# Reading a Charged and Greasy Surface: a Nanobody against a TPP-Binding Domain

The target is the thiamine pyrophosphate enzyme N-terminal TPP-binding domain-containing protein from Pseudomonadota, possibly one domain of a longer chain. Structures and outcomes alike are computed here; nothing has been measured.

Target sequence: MSNLHYTIIEQIHNAGITHIISVPDGYLAPMIKKIENDDSLHLTHAAREEEALAIASGLAMAGKKPMVLMQNSGFLNSIGCFATLCQNYRTPFVLLIANRGNLYDKNNYDIPKIRYMDGLVRSMNLLSYSCHQYRDEDNLVRLAQNVAETAGEPTLLMLDYPPEQSAC

The binder is a nanobody, numbered sequentially along the chain shown.

Starting design: QVQLQESGGGSVQAGGSLRLSCVASGSDGVIVNMDWYRQAPGKQRELVAGINNRGRTVYGDFVKGRFTISRDNAKNTVYLQMDSLKPEDTAVYYCAAAVLEPRRYIYEYWGHGTQVTVSS

The predicted pose of the binder on its target:
């Protein structure tokens, strides 16, 4: 399991994030349970990824620091909304994406999703990085939030490796 | 490319103070945050304090109000004022900077470290 799964709550607090908007996803479920158990965090479940982006954009415009959790397929479904509400209106927040379909994913239905995400990062000029890019994974959420605020748009944190073992 | 130079380390008796400095140079991008980390022998590196380009600070739990991070934007320098030092604060202290480069790449740069030694 990546270090982010074990340290997510500390990292959320260090980033100053207080609002989490989650679209249900089995891969992120252990992380969502940890967030549910933290009384200082406001967790909202959205039915659709477009709703999550809209809620986060509104919170960011109101001066709050939200974080959105979704799977890469959800981001693919919400590209138009992302371009308008997030990039065009310049709403800064962290978008944590479960990047399904890598070599370690046991569900082969997800393989095309990772290829499309790679192409979208380039074509949409997305501000993103993989959670394995930096040596100190304990500070990634704060880094992503700082980058988002600097650039004036969401930073995508791509969680490329589903844990081989979900020990939660 | 960003280069980071730490200074201000040294030896001090318990209860004393030190002020660390880190100067950043050579940036093509925007420095989004500058942080201090420390690593004692046999321990993992840990965040001491960080400050972003909007002035927001973060501190490790062990700091408990004894250290203060600050930034001088005109000099592109970050300071760590360390007061009430304890022997357990003995470590190599590293400056790190996160930079949003042109073409939207995000890089992390590290200094070489400066030794802080606190004797009983």
């Amino acid at each position: 399991m990546s270090n982010l799964h074990y340290t997510i709550i500390e990292q959320i607090h260090n980033a100053g994030i207080t609002h989490i908007i989650s679209v249900p996803d089995g891969y992120l479920a252990p992380m969502i349970k940890k967030i549910e158990n933290d009384d200082s965090l406001h967790l909202t479940h959205a039915a659709r990824e477009e709703e999550a982006l809209a809620i986060a954009s509104g919170l960011a415009m109101a001066g709050k620091k939200p974080m959105v959790l979704m799977q890469n397929s959800g981001f693919l479904n919400s590209i138009g909304c992302f371009a308008t509400l997030c990039q065009n209106y310049r709403t800064p927040f962290v978008l944590l994406i479960a990047n399904r379909g890598n070599l370690y994913d046991k569900n082969n239905y997800d393989i095309p999703k990772i290829r499309y995400m790679d192409g979208l990062v380039r074509s949409m000029n997305l501000l993103s990085y993989s959670c394995h890019q930096y040596r100190d994974e304990d500070n990634l959420v704060r880094l992503a939030q700082n980058v988002a605020e600097t650039a004036g748009e969401p930073t995508l944190l791509m969680l490329d490796y589903p844990p081989e073992q979900s020990a939660c | 490319q960003v280069q980071l130079q730490e200074s201000g380390g040294g030896s001090v008796q318990a209860g004393g103070s030190l002020r660390l400095s880190c100067v950043a140079s050579g940036s093509d991008g925007v420095i989004v945050n500058m942080d201090w980390y420390r690593q004692a022998p046999g321990k993992q590196r840990e965040l001491v304090a960080g400050i972003n380009n909007r002035g927001r600070t973060v501190y490790g739990d062990f700091v408990k109000g004894r250290f203060t991070i600050s930034r001088d934007n005109a000099k592109n320098t970050v300071y760590l004022q360390m007061d009430s030092l304890k022997p357990e604060d003995t470590a190599v202290y590293y400056c790190a900077a996160a930079v949003l480069e042109p073409r939207r790449y995000i890089y992390e740069y590290w200094g070489h470290g400066t030794q802080v030694t606190v004797s009983s």

The site poses a mixed chemical problem. The target offers positive charges at K65 and R142, negative ones at D136, E137, D138, E149 and E153, polar N14, N125, N139 and N146, and greasy or aromatic patches around L127, L143, V147, Y129 and Y134. A binder has to match charge with charge while burying nonpolar surface nearby. Which side chains manage both?

## 1. D35Q and V58E

What follows when D35Q in CDR1 and V58E in CDR2 are made together in the starting design? D35 hydrogen-bonds to target N139 and forms a salt bridge with R142; V58 packs against N14 and R142.

Prediction: Computed binding goes down by a large margin, and the starting design remains the best design so far. The model finds no clear placement for the variant, so its new contacts cannot be read. One plausible factor is that neutral Q35 cannot keep the salt bridge with R142.

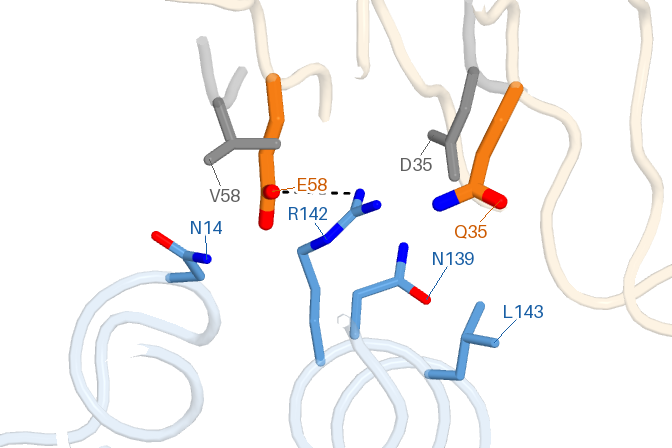
D35Q and V58E near target N14, N139, R142 and L143, with the old side chains gray, the new ones orange and the target blue. In every panel, a dashed line is a polar contact in that particular model; the text counts only contacts that most of the models share.

## 2. R56D and V58I

Can CDR2 meet the target differently with R56D and V58I? R56 sits near K65, positive facing positive, while V58 packs on N14 and R142.

Prediction: This is a better predicted binder, and both mutations are carried forward. D56 now forms a salt bridge with K65, although it also lies near negatively charged E149; I58 packs on R142. Removing the repulsion between R56 and K65 probably helps, but the two mutations are not separated.

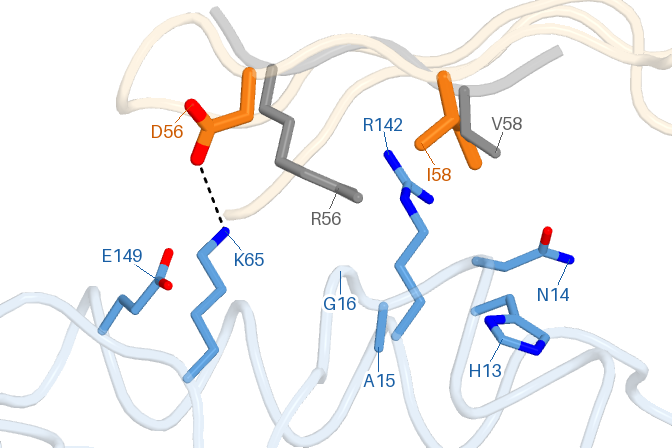
R56D and V58I beside target K65, R142 and E149.

## 3. D35G, G50P and N52F

How does the best design so far respond to D35G, G50P and N52F? D35 holds its salt bridge with R142, G50 has only slight contact with R142, and N52 in CDR2 both hydrogen-bonds to and packs on N146.

Prediction: Predicted binding is far weaker, so none of the three is kept. No reliable arrangement emerges from the model. G35 has no side chain to pair with R142, and F52 cannot replace the side-chain hydrogen bond of N52; either loss may contribute.

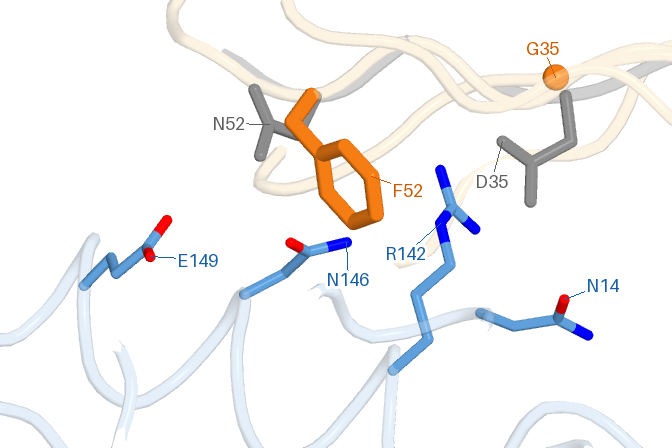
D35G and N52F, laid onto the earlier design's pose, near target N14, R142, N146 and E149.

## 4. D35S and R104F

What if D35S is joined by R104F in CDR3? D35 pairs with R142. R104 packs on N125 and L127 and forms a salt bridge with E153.

Prediction: The variant is a much poorer predicted binder, and the best design so far stands. Its interface is left unresolved by the model. Both mutations remove a charge that faces an opposite charge on the target, a likely cost that cannot be divided between them.

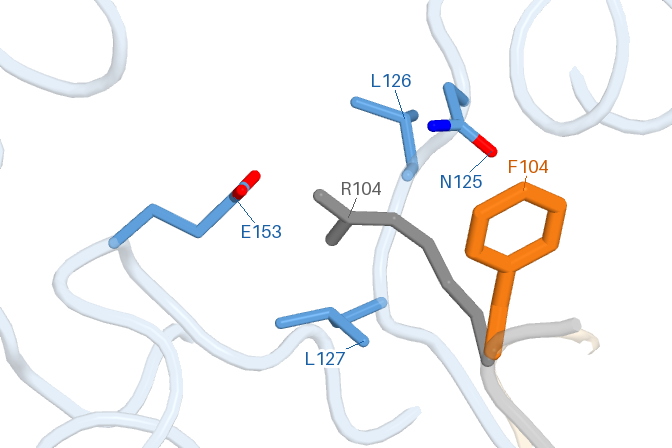
R104F, laid onto the earlier design's pose, near target N125, L126, L127 and E153.

## 5. Y107P and E108L

Would Y107P and E108L change the end of CDR3 for better or worse? Y107 has no lasting contact with the target, and E108 lies near E137, another negative charge.

Prediction: Computed binding goes up, and the pair is carried forward. P107 still makes no lasting contact, while L108 packs on Y134. The backbone of R104 also gains a hydrogen bond to Y129. Trading a repelled charge for a greasy side chain beside an aromatic ring is a reasonable explanation, though P107 may matter too.

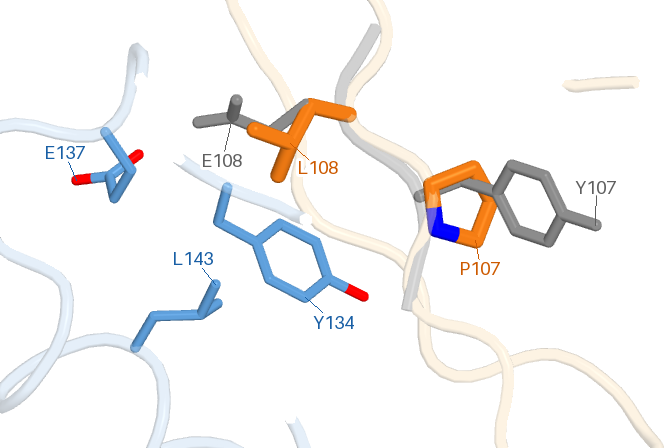
Y107P and E108L near target Y134, E137 and L143.

## 6. I31V, N52T and R103S

What do I31V, N52T and R103S do as a set? I31 in CDR1 and R103 in CDR3 have no lasting target contacts; N52 hydrogen-bonds to and packs on N146.

Prediction: Predicted binding is stronger, and all three mutations join the best design so far. T52 keeps the packing on N146 but not the hydrogen bond. Elsewhere, the V32 backbone gains a hydrogen bond to N146 and N33 packs on L143, while V30 and V32 lose some packing. These mixed changes do not clearly explain the gain.

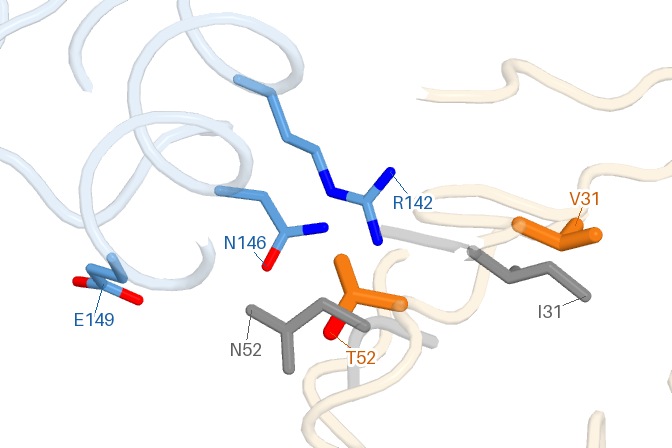
I31V and N52T near target R142, N146 and E149.

## 7. T52K and Y105F

Could a charge at position 52 find a partner if T52K is made with Y105F? T52 packs on N146; Y105 in CDR3 has only slight contact with Y134.

Prediction: Computed binding drops sharply, and the mutations are dropped. K52 does form a salt bridge with E149 and still packs on N146, but it also sits near K65, positive against positive. F105 remains at the margin, near Q133 and Y134. That repulsion may offset the new salt bridge, though the contacts do not account for so large a fall.

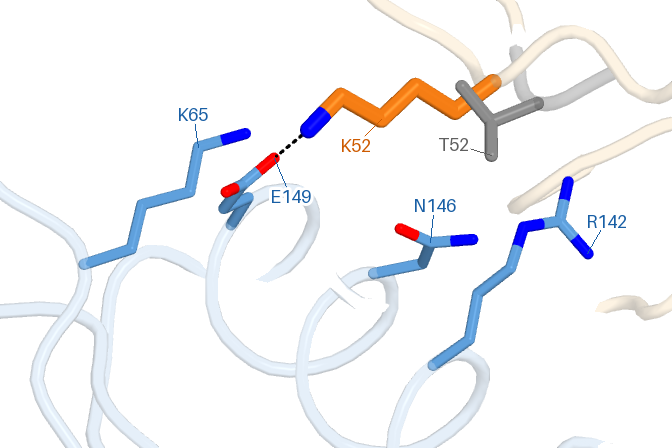
T52K near target K65, R142, N146 and E149.

## 8. R104K and L108V

Are similar side chains good enough when R104K and L108V are combined? R104 packs on N125 and L127, hydrogen-bonds to N125 and its backbone, and pairs with E153; its own backbone bonds to Y129. L108 packs on Y134 and E137.

Prediction: This is a poorer predicted binder, a plain loss rather than a large one, and the best design so far is unchanged. K104 preserves much of the network, including the E153 salt bridge, but loses a hydrogen bond to N125. V108 makes only slight contacts. Smaller V108 probably fills its pocket less well, but either mutation could be responsible.

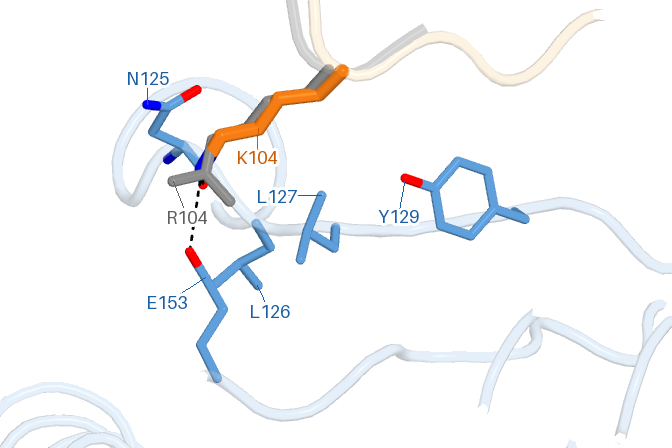
R104K near target N125, L126, L127, Y129 and E153.

## 9. V32I and T52L

Does more greasy bulk help, with V32I in CDR1 and T52L in CDR2? V32 packs on T150 and its backbone hydrogen-bonds to N146; T52 packs on N146.

Prediction: Predicted binding is much weaker, and neither mutation is kept. The model does not settle on a definite interface. The added bulk may fit poorly here, but the contacts cannot show which residue is at fault.

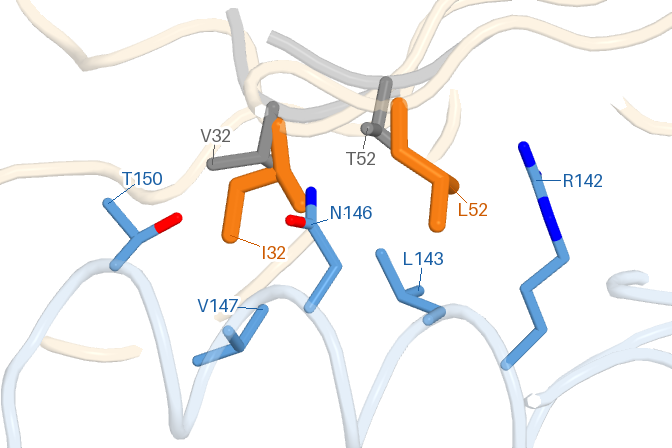
V32I and T52L, laid onto the earlier design's pose, near target L143, N146, V147 and T150.

## 10. T52D, R104I and Y105Q

What becomes of the interface with T52D, R104I and Y105Q? T52 packs on N146, R104 holds its network around N125, L127, Y129 and E153, and Y105 only grazes Y134.

Prediction: The outcome is a far poorer predicted binder, leaving the best design so far in place. D52 lies near E149, negative beside negative, and I104 has no lasting contact. Q105 gains a hydrogen bond to S128. Losing the positive charge opposite E153 is a likely part of the cost, though three mutations act together.

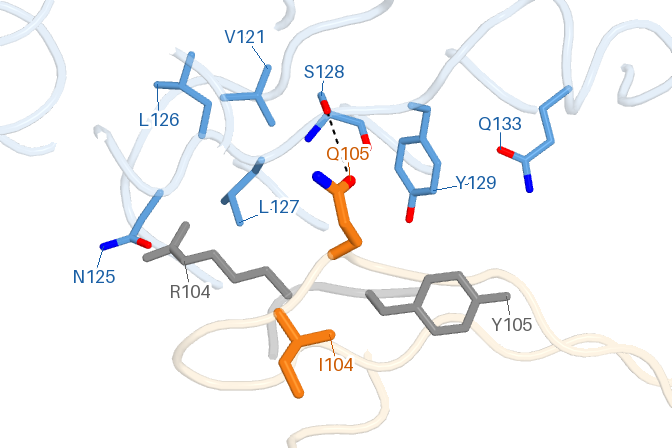
R104I and Y105Q near target N125, L127, S128, Y129 and Q133.

## 11. D56S and I58L

How much does CDR2 depend on its present side chains when D56S and I58L are made? D56 forms a salt bridge with K65, lies near E149, and hydrogen-bonds to R142 through its backbone. I58 packs on R142.

Prediction: Computed binding is essentially unchanged, and the best design so far is retained. S56 gives up the K65 salt bridge but its side chain hydrogen-bonds to R142; L58 packs on N14 and R142. The D35 salt bridge with R142 disappears in this model. The new contacts may roughly balance the losses.

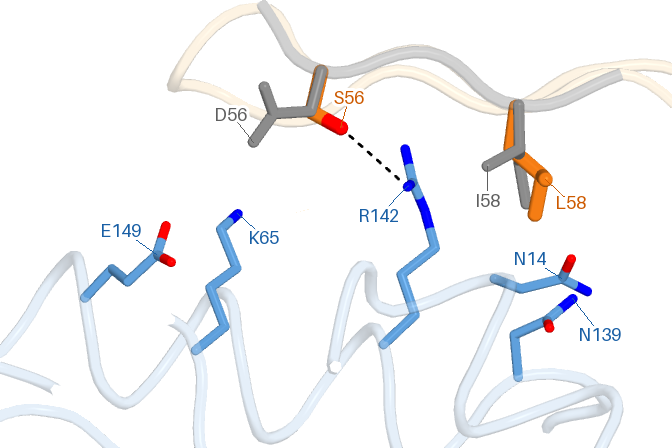
D56S and I58L near target N14, K65, N139, R142 and E149.

## 12. I106F and L108K

Can CDR3 accept an aromatic ring and a positive charge through I106F and L108K? I106 packs on Y129, Y134 and V147, and its backbone hydrogen-bonds to Y134. L108 packs on Y134 and E137.

Prediction: Predicted binding falls heavily, so the mutations are not carried forward. F106 packs on S128, Y129 and V147 but loses Y134. K108 gains a salt bridge with E137, while framework R45 loses its contacts with D136 and D138. The larger F106 may disturb the fit, and the new charge pair does not make up for it.

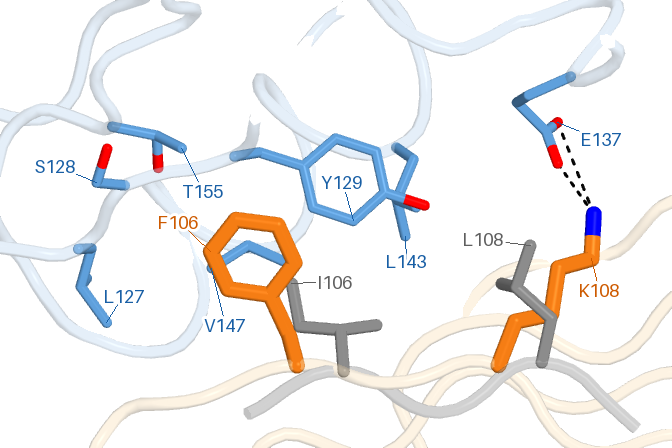
I106F and L108K near target S128, Y129, E137 and V147.

## 13. N53Y and Y105F

What does a large ring do in CDR2 when N53Y accompanies Y105F? N53 hydrogen-bonds to N146 and T150; Y105 has slight contact with Y134.

Prediction: The variant is a far poorer predicted binder, and the best design so far stays. Neither Y53 nor F105 makes lasting contact, and N33 also loses its contacts with L143 and N146. Y53 is probably too bulky to take over the role of the compact, polar N53.

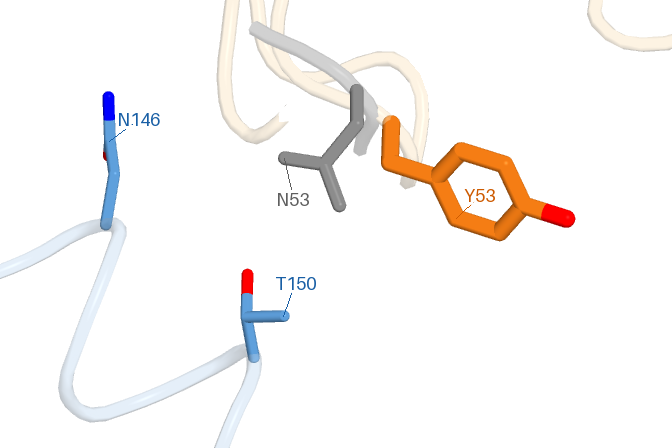
N53Y near target N146 and T150.

## 14. N33G and D35E

Is the charge at position 35 enough if D35E comes with N33G? N33 packs on L143 and hydrogen-bonds to N146. D35 pairs with R142 but also lies near E137.

Prediction: Computed binding goes down greatly, and both mutations are discarded. The variant has no dependable modelled interface. G33 lacks the side chain that reached N146, while E35 keeps the charge but is longer; either change may hurt.

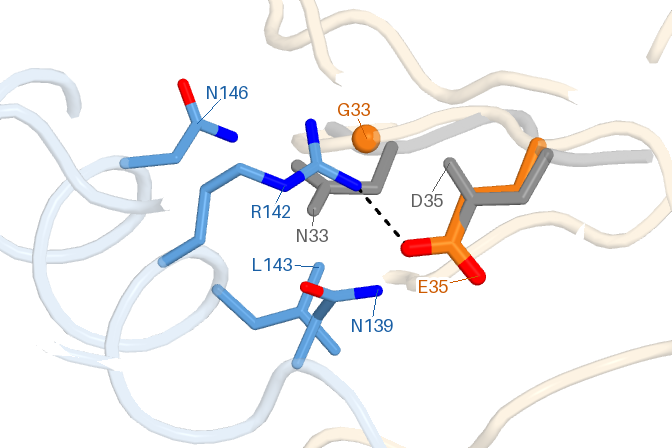
N33G and D35E near target N139, R142, L143 and N146.

## 15. T52N and L108D

What if T52N restores an earlier residue while L108D puts a negative charge back in CDR3? T52 packs on N146, and L108 packs on Y134 and E137.

Prediction: Predicted binding is far weaker, and the best design so far holds. The model offers no clear picture of the new contacts. D108 would place a negative charge where L108 packs beside E137, a likely problem, though the mutations are not tested apart.

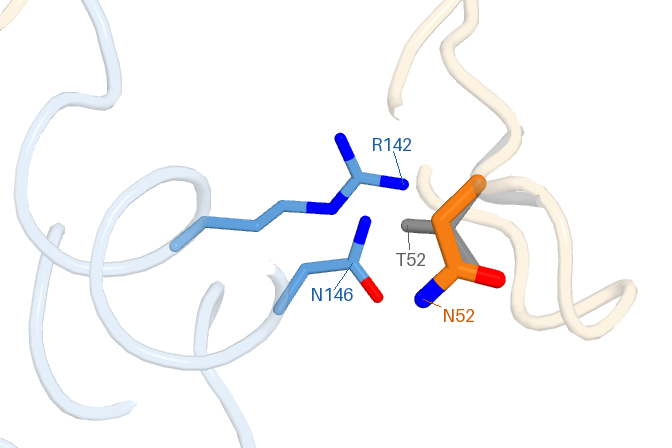
T52N, laid onto the earlier design's pose, near target R142 and N146.

## 16. D56R and I58R

Can two positive charges serve CDR2 through D56R and I58R? D56 pairs with K65 and bonds to R142 through its backbone; I58 packs on R142.

Prediction: This step gives a much poorer predicted binder, and neither mutation is kept. R56 hydrogen-bonds to the backbone of A15 but again faces K65. R58 packs on N139 and R142 and forms a salt bridge with D138, while D35 loses its salt bridge with R142 and R45 loses D136 and D138. Crowding positive charge around K65 and R142 is the likely trouble.

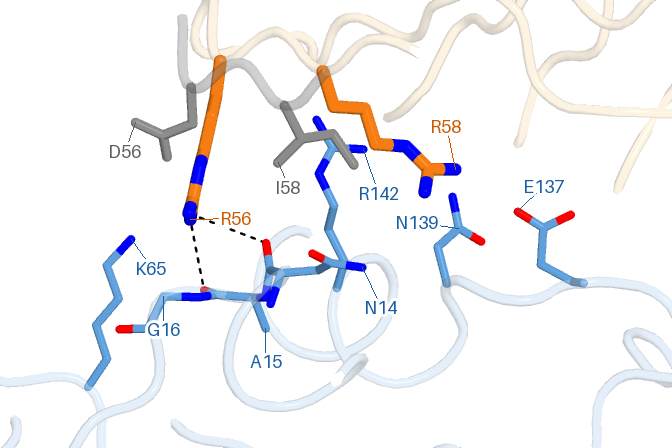
D56R and I58R near target A15, K65, N139, R142 and D138's neighbor E137.

## What this target wants from a binder

The overall best is the design reached at step 6, with I31V, N52T, R56D, V58I, R103S, Y107P and E108L. It is predicted to bind far better than the start.

Final design: QVQLQESGGGSVQAGGSLRLSCVASGSDGVVVNMDWYRQAPGKQRELVAGITNRGDTIYGDFVKGRFTISRDNAKNTVYLQMDSLKPEDTAVYYCAAAVLEPSRYIPLYWGHGTQVTVSS

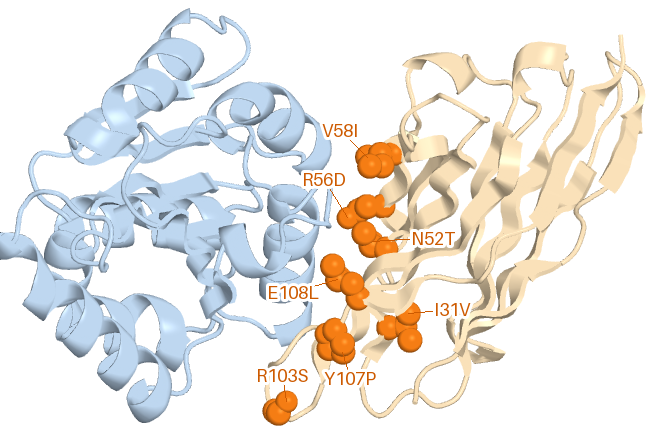
The whole final complex, with the target pale blue, the binder pale orange and the side chains that differ from the start as orange spheres.

The predictions favor a compact acid at binder position 35, near R142: Q, G, S and E all appear in far weaker variants, though never alone. The salt bridge itself may not be essential, since it vanishes at step 11 without a predicted cost. At 104, a long positive side chain suits N125 and E153; F and I accompany large losses, K a smaller one.

In CDR2, position 56 favors D or S over R near K65, and 58 favors greasy I or L over charged E or R near R142. Position 52 seems to want something small and polar: T is in the best design and N serves earlier, while F, K, L and D accompany large losses. N53 and N33 look valuable for their polar contacts with N146, but each is tested only alongside another mutation.

At the end of CDR3, I106 suits the patch formed by Y129, Y134 and V147, and L108 suits Y134. V, K and D at 108 all come with losses, again in combination. The broad advice is to match the target's charges, keep greasy residues where they pack, and avoid bulky side chains or like charges in tight places. A single new salt bridge does not guarantee stronger predicted binding.